Our starting design is a 63-residue minibinder with three helices, set against a helical face of a DUF3958 family protein from Enterococcus. The target sequence may be a single domain of that protein.

Target: MENREEHINKKLSQLTADQEMNRKQRWRLEELERDCQRLSMQHEAFLSEIIQTTQDKKSIHYFSEMEEEIVHLHKRNFSDLEDKKESLQAEAKELIHSENALLQERKDNQLLE

Starting design: MPKLKFSPYLTPENLAELEAFPEDGVEEYLEREGVSPDELIRRLRARGTPASEDAARIAERLR

Folding the sequences together gives this model.
């Protein structure tokens, strides 16, 4: 049978694993955001240069439509990444609160012996 | 013009699709209009700016 301190320590171990996963996910999210920013800038620059080399209205219209579509997609990407970032930050705060509560519970249990 | 299906979760596959999208659209246009990728590259390099050279390097992928 698991005693109370062993139960608390088991929960703390799982919480530590959850915190590590949250940190890895936040790190990956930051990398994705940087990649999306780089791609957005590259896409805009690429299409702008193609439009500038193109002289006819038909071609300009085609690439301008493509640029508009790409801008909308990047906007949606950044919005989704921001939402996920906020969710992970809220989770990180909740994990810290849970850790502090468990650490206090362990201290209280140890004082009761 | 190609249609992008955007996932709410960015994966390496989604990033690769996104990176390729402008290239695929340009390739489709060039094929439709009968313009060679080499001619596009020549026009971009003839401009002689850092931005046009970067665009030419991307257009090399259409060869």
């Amino acid at each position: 049978m698991e005693n109370r301190e062993e139960h608390i320590n088991k929960k703390l171990s799982q919480l530590t694993a959850d915190q590590e996963m949250n940190r890895k996910q936040r790190w990956r999210l930051e990398e994705l955001e940087r990649d999306c920013q780089r791609l957005s800038m590259q896409h805009e620059a690429f299409l702008s240069e193609i439009i500038q080399t193109t002289q006819d209205k038909k071609s300009i219209h085609y690439f301008s439509e493509m640029e508009e579509e790409i801008v909308h997609l990047h906007k949606r990407n950044f919005s989704d990444l921001e939402d996920k970032k906020e969710s992970l930050q809220a989770e990180a705060k909740e994990l810290i609160h849970s850790e502090n509560a468990l650490l206090q519970e362990r201290k209280d249990n140890q004082l009761l012996e | 013009m190609p249609k992008l299906k955007f996932s709410p979760y960015l994966t390496p596959e989604n990033l690769a699709e996104l990176e390729a999208f402008p290239e695929d659209g340009v390739e489709e246009y060039l094929e439709r209009e009968g313009v060679s990728p080499d001619e596009l590259i020549r026009r971009l390099r003839a401009r002689g700016t850092p931005a046009s050279e970067d665009a030419a390097r991307i257009a090399e992928r259409l060869r």

The binder's opening loop places L10 against target L32, N77 and L81. Its first helix runs along a largely hydrophobic surface from target L39 to F63, while its other two helices meet target F46, E49 and T53. All structures and binding effects here are computed, and none is measured.

## Trial 1: L4Y/G25N

Binder L4, in the loop, has no lasting target contact, and G25, in the first helix, makes a backbone hydrogen bond to target Y62. With L4Y/G25N, the binder's predicted hold on the target tightens, and this becomes the current lead.

The binder shifts: N25 meets target F46 and F63, and binder E19 gains a salt bridge to target R38. Y4 stays clear, so N25 is the likelier contributor, though neither is tested alone.

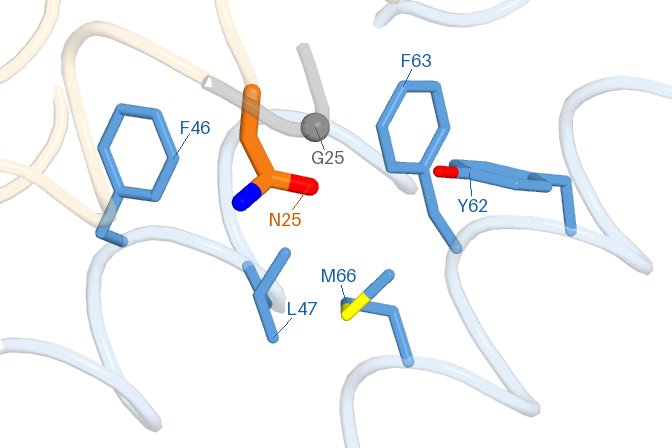
G25N near target F46, Y62 and F63, with the old side chain gray, the new one orange and target residues blue. Each close-up shows one of several predicted models, with close polar atoms joined by dashes; the description keeps to bonds found in a majority of the models.

## Trial 2: P22V

Binder P22, in the first helix, rests on target H43 and F46. With P22V, the modelled association seems to improve, and the current lead now carries L4Y/P22V/G25N.

V22 touches target H43 and I70. The binder moves again, losing the R38 salt bridge, while its L10 backbone gains hydrogen bonds to target D80 and K84. Valine restores the backbone NH that proline lacks, which may let the helix settle better.

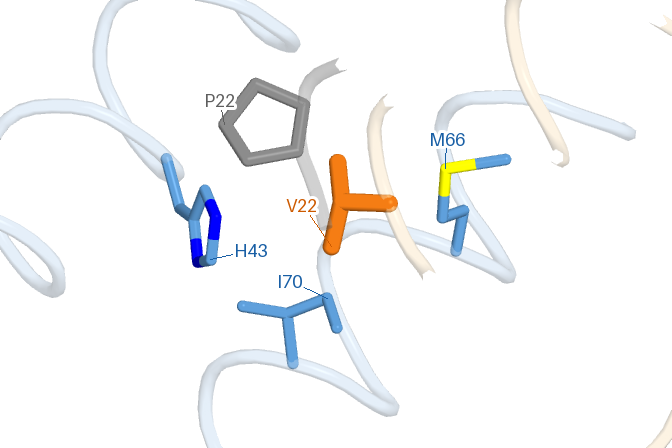
P22V beside target H43, M66 and I70, with the old binder overlaid on the new pose.

## Trial 3: L10F

Besides those backbone bonds, binder L10 nestles among target L32, C36, N77 and L81. The L10F variant's predicted affinity is lower than that of the current lead.

F10 keeps these neighbours but loses the hydrogen bond to D80. A rigid ring probably fits here less comfortably than leucine.

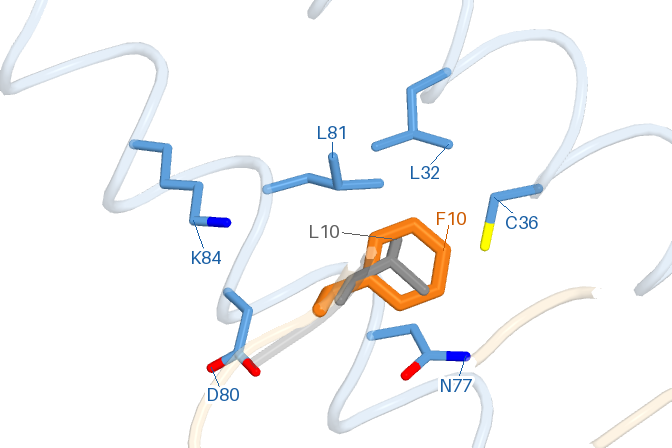
L10F among target L32, C36, N77, D80, L81 and K84.

## Trial 4: P12A/I58A

Binder P12, early in the first helix, touches target L32, and I58, in the third, touches target Q42 and F46. Carrying P12A/I58A, the modelled complex appears less stable than the current lead.

A12 only grazes L32, A58 keeps just F46, and binder L10 loses both backbone bonds. Either alanine could leave too little nonpolar surface in contact.

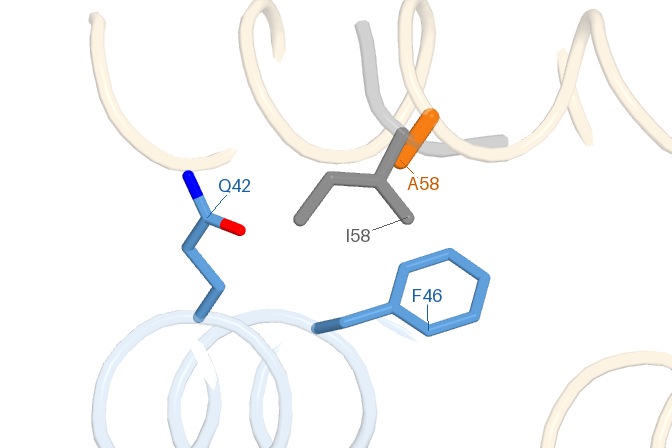
I58A beside target Q42 and F46.

## Trial 5: R32L/L44Q

Binder R32, in the first helix, brushes target Y62, while L44, in the second, lies against target E49 and T53. With R32L/L44Q, the predicted hold loosens sharply.

The variant cannot be placed reliably, so its contacts are unknown. A polar amide may be a poor substitute for leucine at 44, but R32L could also contribute.

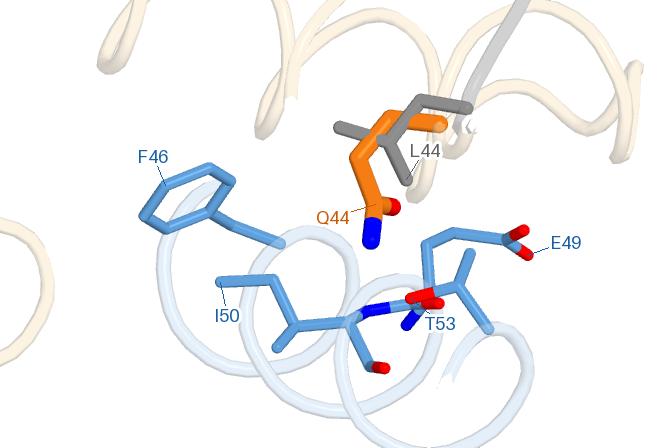
L44Q near target E49, I50 and T53, with the variant overlaid on the earlier pose.

## Trial 6: F6M/Y29L

Binder F6, in the loop, contacts target L73 and R76. Binder Y29, in the first helix, hydrogen-bonds to target S59 and leans on Y62 and F63. With F6M/Y29L, the computed association seems to deteriorate greatly.

M6 skims target L73 and N77. L29 touches target F63 and M66 but has no side-chain donor for S59. Losing either aromatic ring could account for the drop.

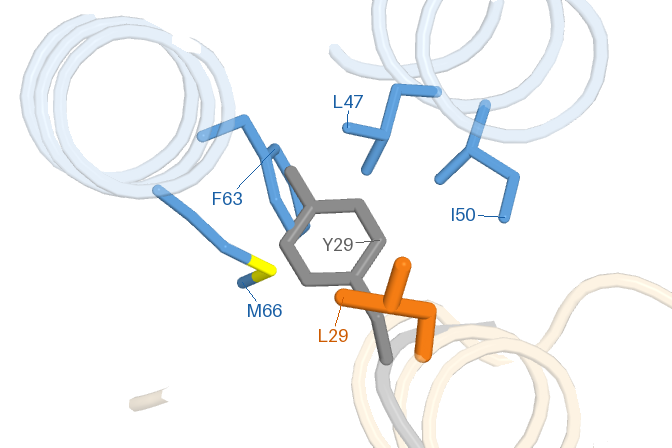
Y29L near target I50, F63 and M66, with the old binder overlaid on the new pose.

## Trial 7: N25V

In the current lead, binder N25 sits lightly against target Y62 and M66. The N25V variant's predicted affinity is lower.

V25 reaches target F46, L47, I50, F63 and M66, yet binder L10 loses its backbone bonds and P12 leaves target L32. Extra hydrophobic contact here seems to come at the expense of the loop end.

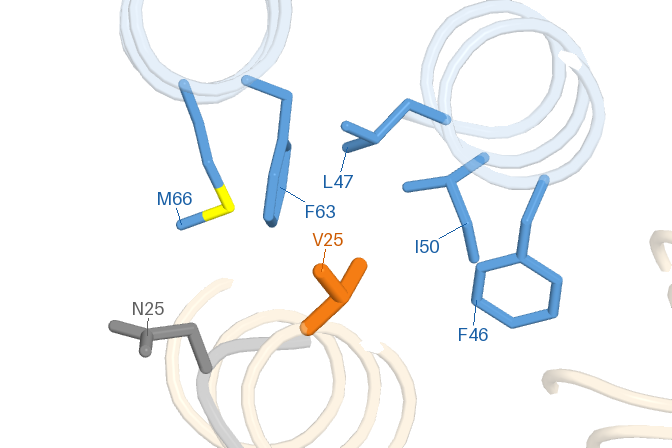
N25V among target F46, L47, I50, F63 and M66, with the old binder overlaid on the new pose.

## Trial 8: Y29T/A55M

Binder Y29 bonds to target S59 beside Y62 and F63, and A55, in the third helix, touches target F46 and E49. Carrying Y29T/A55M, the modelled complex appears less stable than the current lead.

The binder slides, with T29 meeting target F46, I50 and F63, and M55 meeting Q42 and F46. The bonds to S59 disappear, as do those from binder L10. Threonine may be too short, or methionine too bulky.

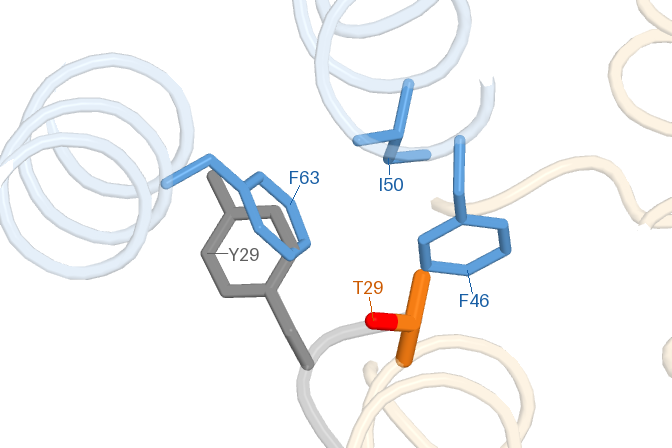
Y29T near target F46, I50 and F63, with the old binder overlaid on the new pose.

## Trial 9: L44G

Binder L44 lies against target E49 and T53. With L44G, the predicted hold loosens drastically.

No dependable binding arrangement emerges, and this time a single mutation is responsible. Glycine removes the side chain and tends to destabilize helices, so leucine plausibly supports both interface and fold.

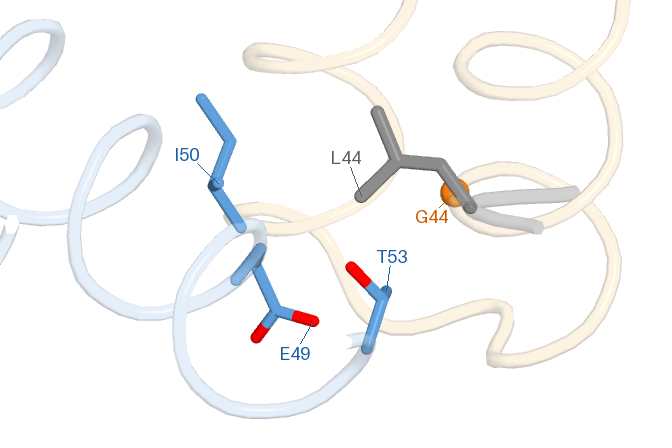
L44G near target E49, I50 and T53, with the variant overlaid on the earlier pose.

## Trial 10: V26I/A59V

Binder V26, in the first helix, contacts target F46, F63 and M66, while A59, in the third, just reaches F46. With V26I/A59V, the computed association seems to deteriorate severely.

The binder's position becomes uncertain. Both side chains grow near target F46, so crowding is possible, but there are no trustworthy contacts to confirm it.

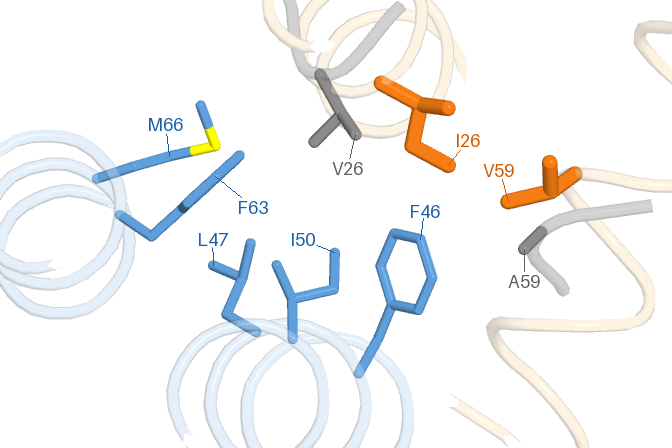
V26I/A59V near target F46, F63 and M66, with the variant overlaid on the earlier pose.

## Trial 11: L18F

Binder L18, in the first helix, touches target H74. The L18F variant's predicted affinity falls below that of the current lead.

F18 adds target H43 and L73, but binder L10 loses its backbone bonds and Y29 its bond to the target S59 backbone. The larger ring may disturb both ends of the interface.

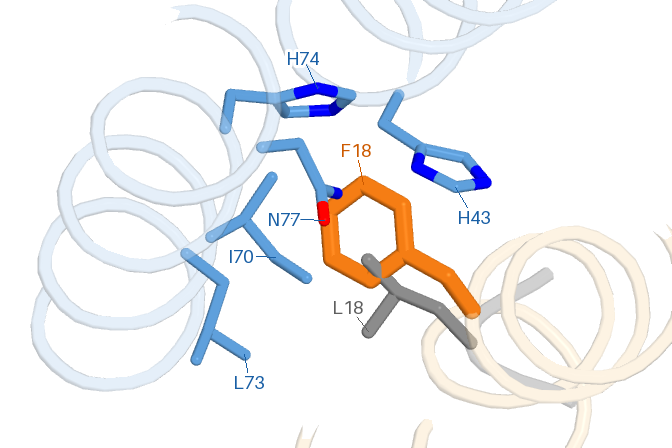
L18F beside target H43, L73 and H74.

## Trial 12: E19F/R61M

Binder E19, in the first helix, rests on target L39, and R61, in the third, grazes target Q42. Carrying E19F/R61M, the modelled complex appears far less stable than the current lead.

F19 adds target H43, while M61 has no lasting contact. Binder L10 loses its backbone bonds and L15 leaves target D35. These changes do not fully explain so large a drop.

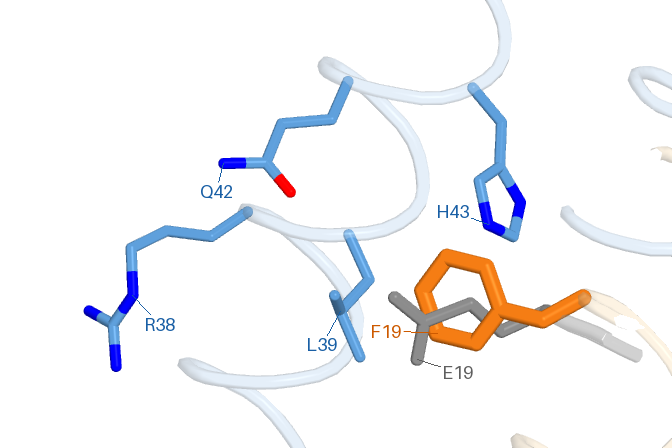
E19F near target R38, L39, Q42 and H43.

## Trial 13: V22A/R47L

Binder V22 touches target H43 and I70. Binder R47, in the second helix, forms a salt bridge with target E49 and a hydrogen bond with Q52. With V22A/R47L, the predicted hold loosens greatly.

The model finds no convincing placement. Leucine can make neither polar interaction and alanine offers less surface than valine, so both are suspects.

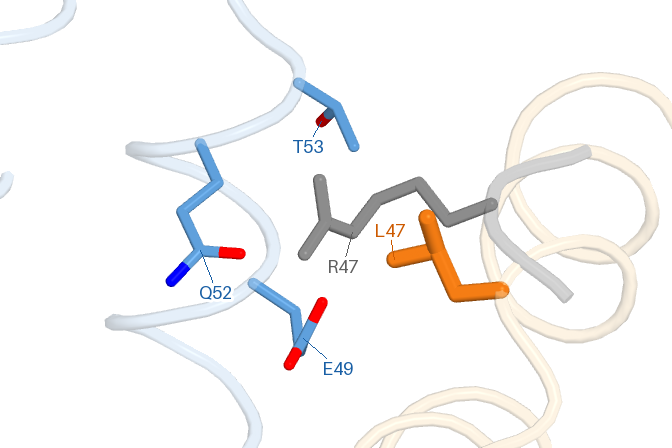
R47L near target E49, Q52 and T53.

## Trial 14: L10Y/R47K

Binder L10 sits among target L32, C36, N77 and L81, bonded to D80 and K84, while R47 engages target E49 and Q52. With L10Y/R47K, the computed association seems to deteriorate sharply.

K47 preserves the salt bridge and hydrogen bond, whereas Y10 retains only N77 and L81. Together with L10F, this suggests a site ill suited to rings, although lysine may share the blame.

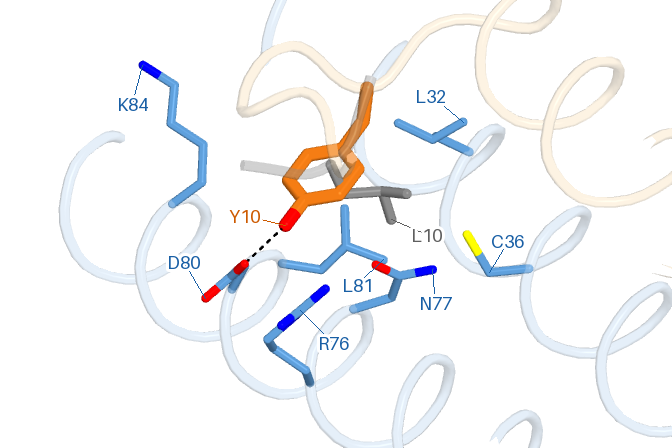
L10Y near target L32, C36, N77, D80, L81 and K84.

## Trial 15: P12E/I58N

Binder P12 touches target L32, and I58 touches target Q42 and F46. The P12E/I58N variant's predicted affinity is lower than that of the current lead.

E12 keeps L32 and gains a salt bridge to target R28, but N58 loses Q42 and binder L10 loses its backbone bonds. The new charge pair seems not to make up for replacing proline and isoleucine.

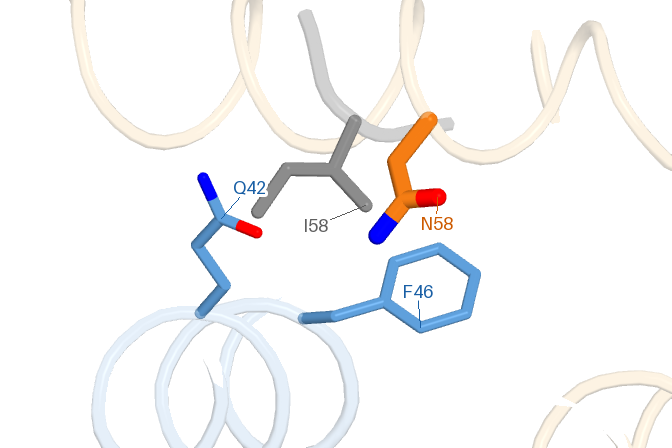
I58N beside target Q42 and F46.

## Trial 16: V26T/Y29W

Binder V26 contacts target F46, F63 and M66, and Y29 engages target S59, Y62 and F63. Carrying V26T/Y29W, the modelled complex appears more stable, and it takes over as the current lead.

T26, similar in shape to valine, keeps F46 and F63. W29 keeps tyrosine's neighbours and a hydrogen bond to S59. In the loop, binder F6 and S7 gain backbone bonds to target R76. A broad ring with a donor may suit position 29, though the two mutations are not separated.

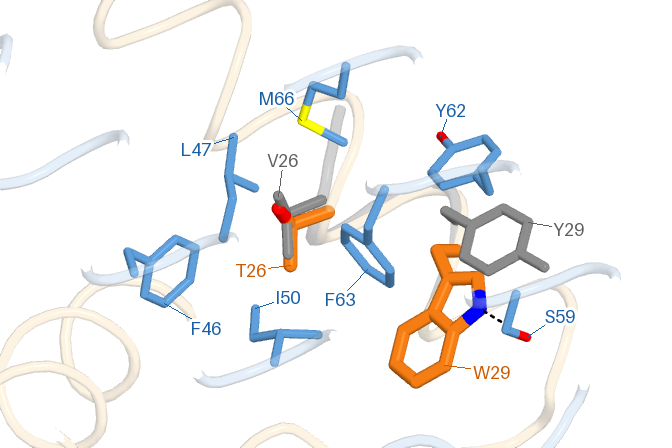
V26T/Y29W near target F46, S59, Y62 and F63.

## Trial 17: N14M

Binder N14, in the first helix, hydrogen-bonds to target N77. With N14M, the predicted hold loosens.

M14 only brushes target L73, R76 and N77, and backbone bonds from binder F6 to R76 and L10 to D80 vanish. The asparagine's hydrogen bond probably helps position the neighbouring loop.

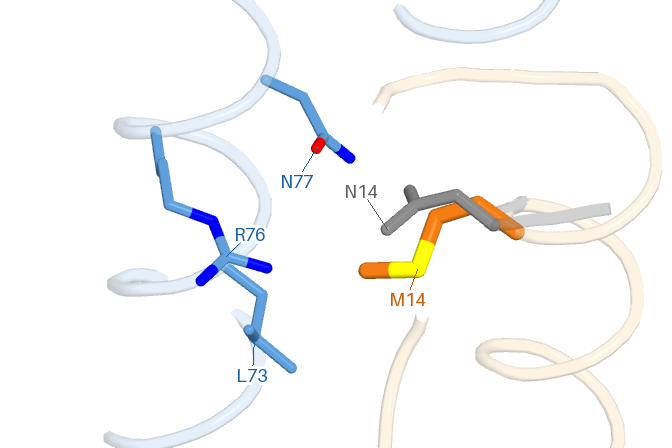
N14M near target L73, R76 and N77.

## What this target wants

The best design carries L4Y/P22V/G25N/V26T/Y29W. It is predicted to bind far better than the start, with a confidently modelled interface.

Final design: MPKYKFSPYLTPENLAELEAFVEDNTEEWLEREGVSPDELIRRLRARGTPASEDAARIAERLR

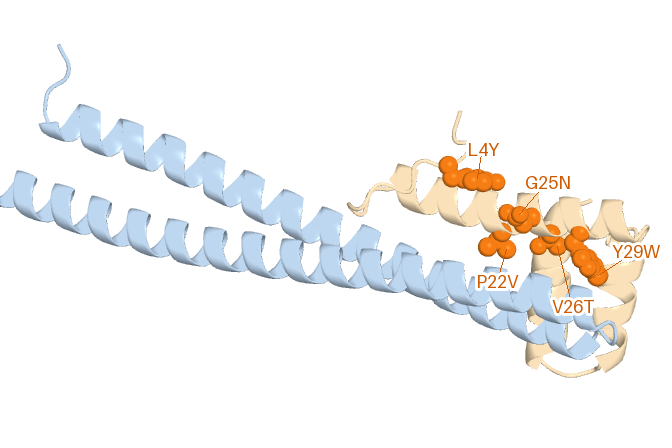
The final complex, with the target pale blue, the binder pale orange and side chains that differ from the start as orange spheres.

At the loop end, the predictions favor leucine at binder position 10, between target L32 and L81, and asparagine at 14, bonded to target N77. Along the first helix they favor leucine over phenylalanine at 18, valine over proline at 22, and asparagine over valine at 25. The preferred pairing near target F46, S59 and F63 is threonine at 26 with tryptophan at 29.

On the second helix, they favor keeping leucine at 44, against target E49 and I50. With evidence only from paired mutations, they also favor keeping F6, P12, I58 and the positively charged R47, which faces target E49.

The changes to avoid are rings at 10 or 18, glycine at 44 and, more tentatively, small side chains at 29. Added local contact is not enough: several variants that gain it lose the loop's backbone bonds and are predicted to bind less well.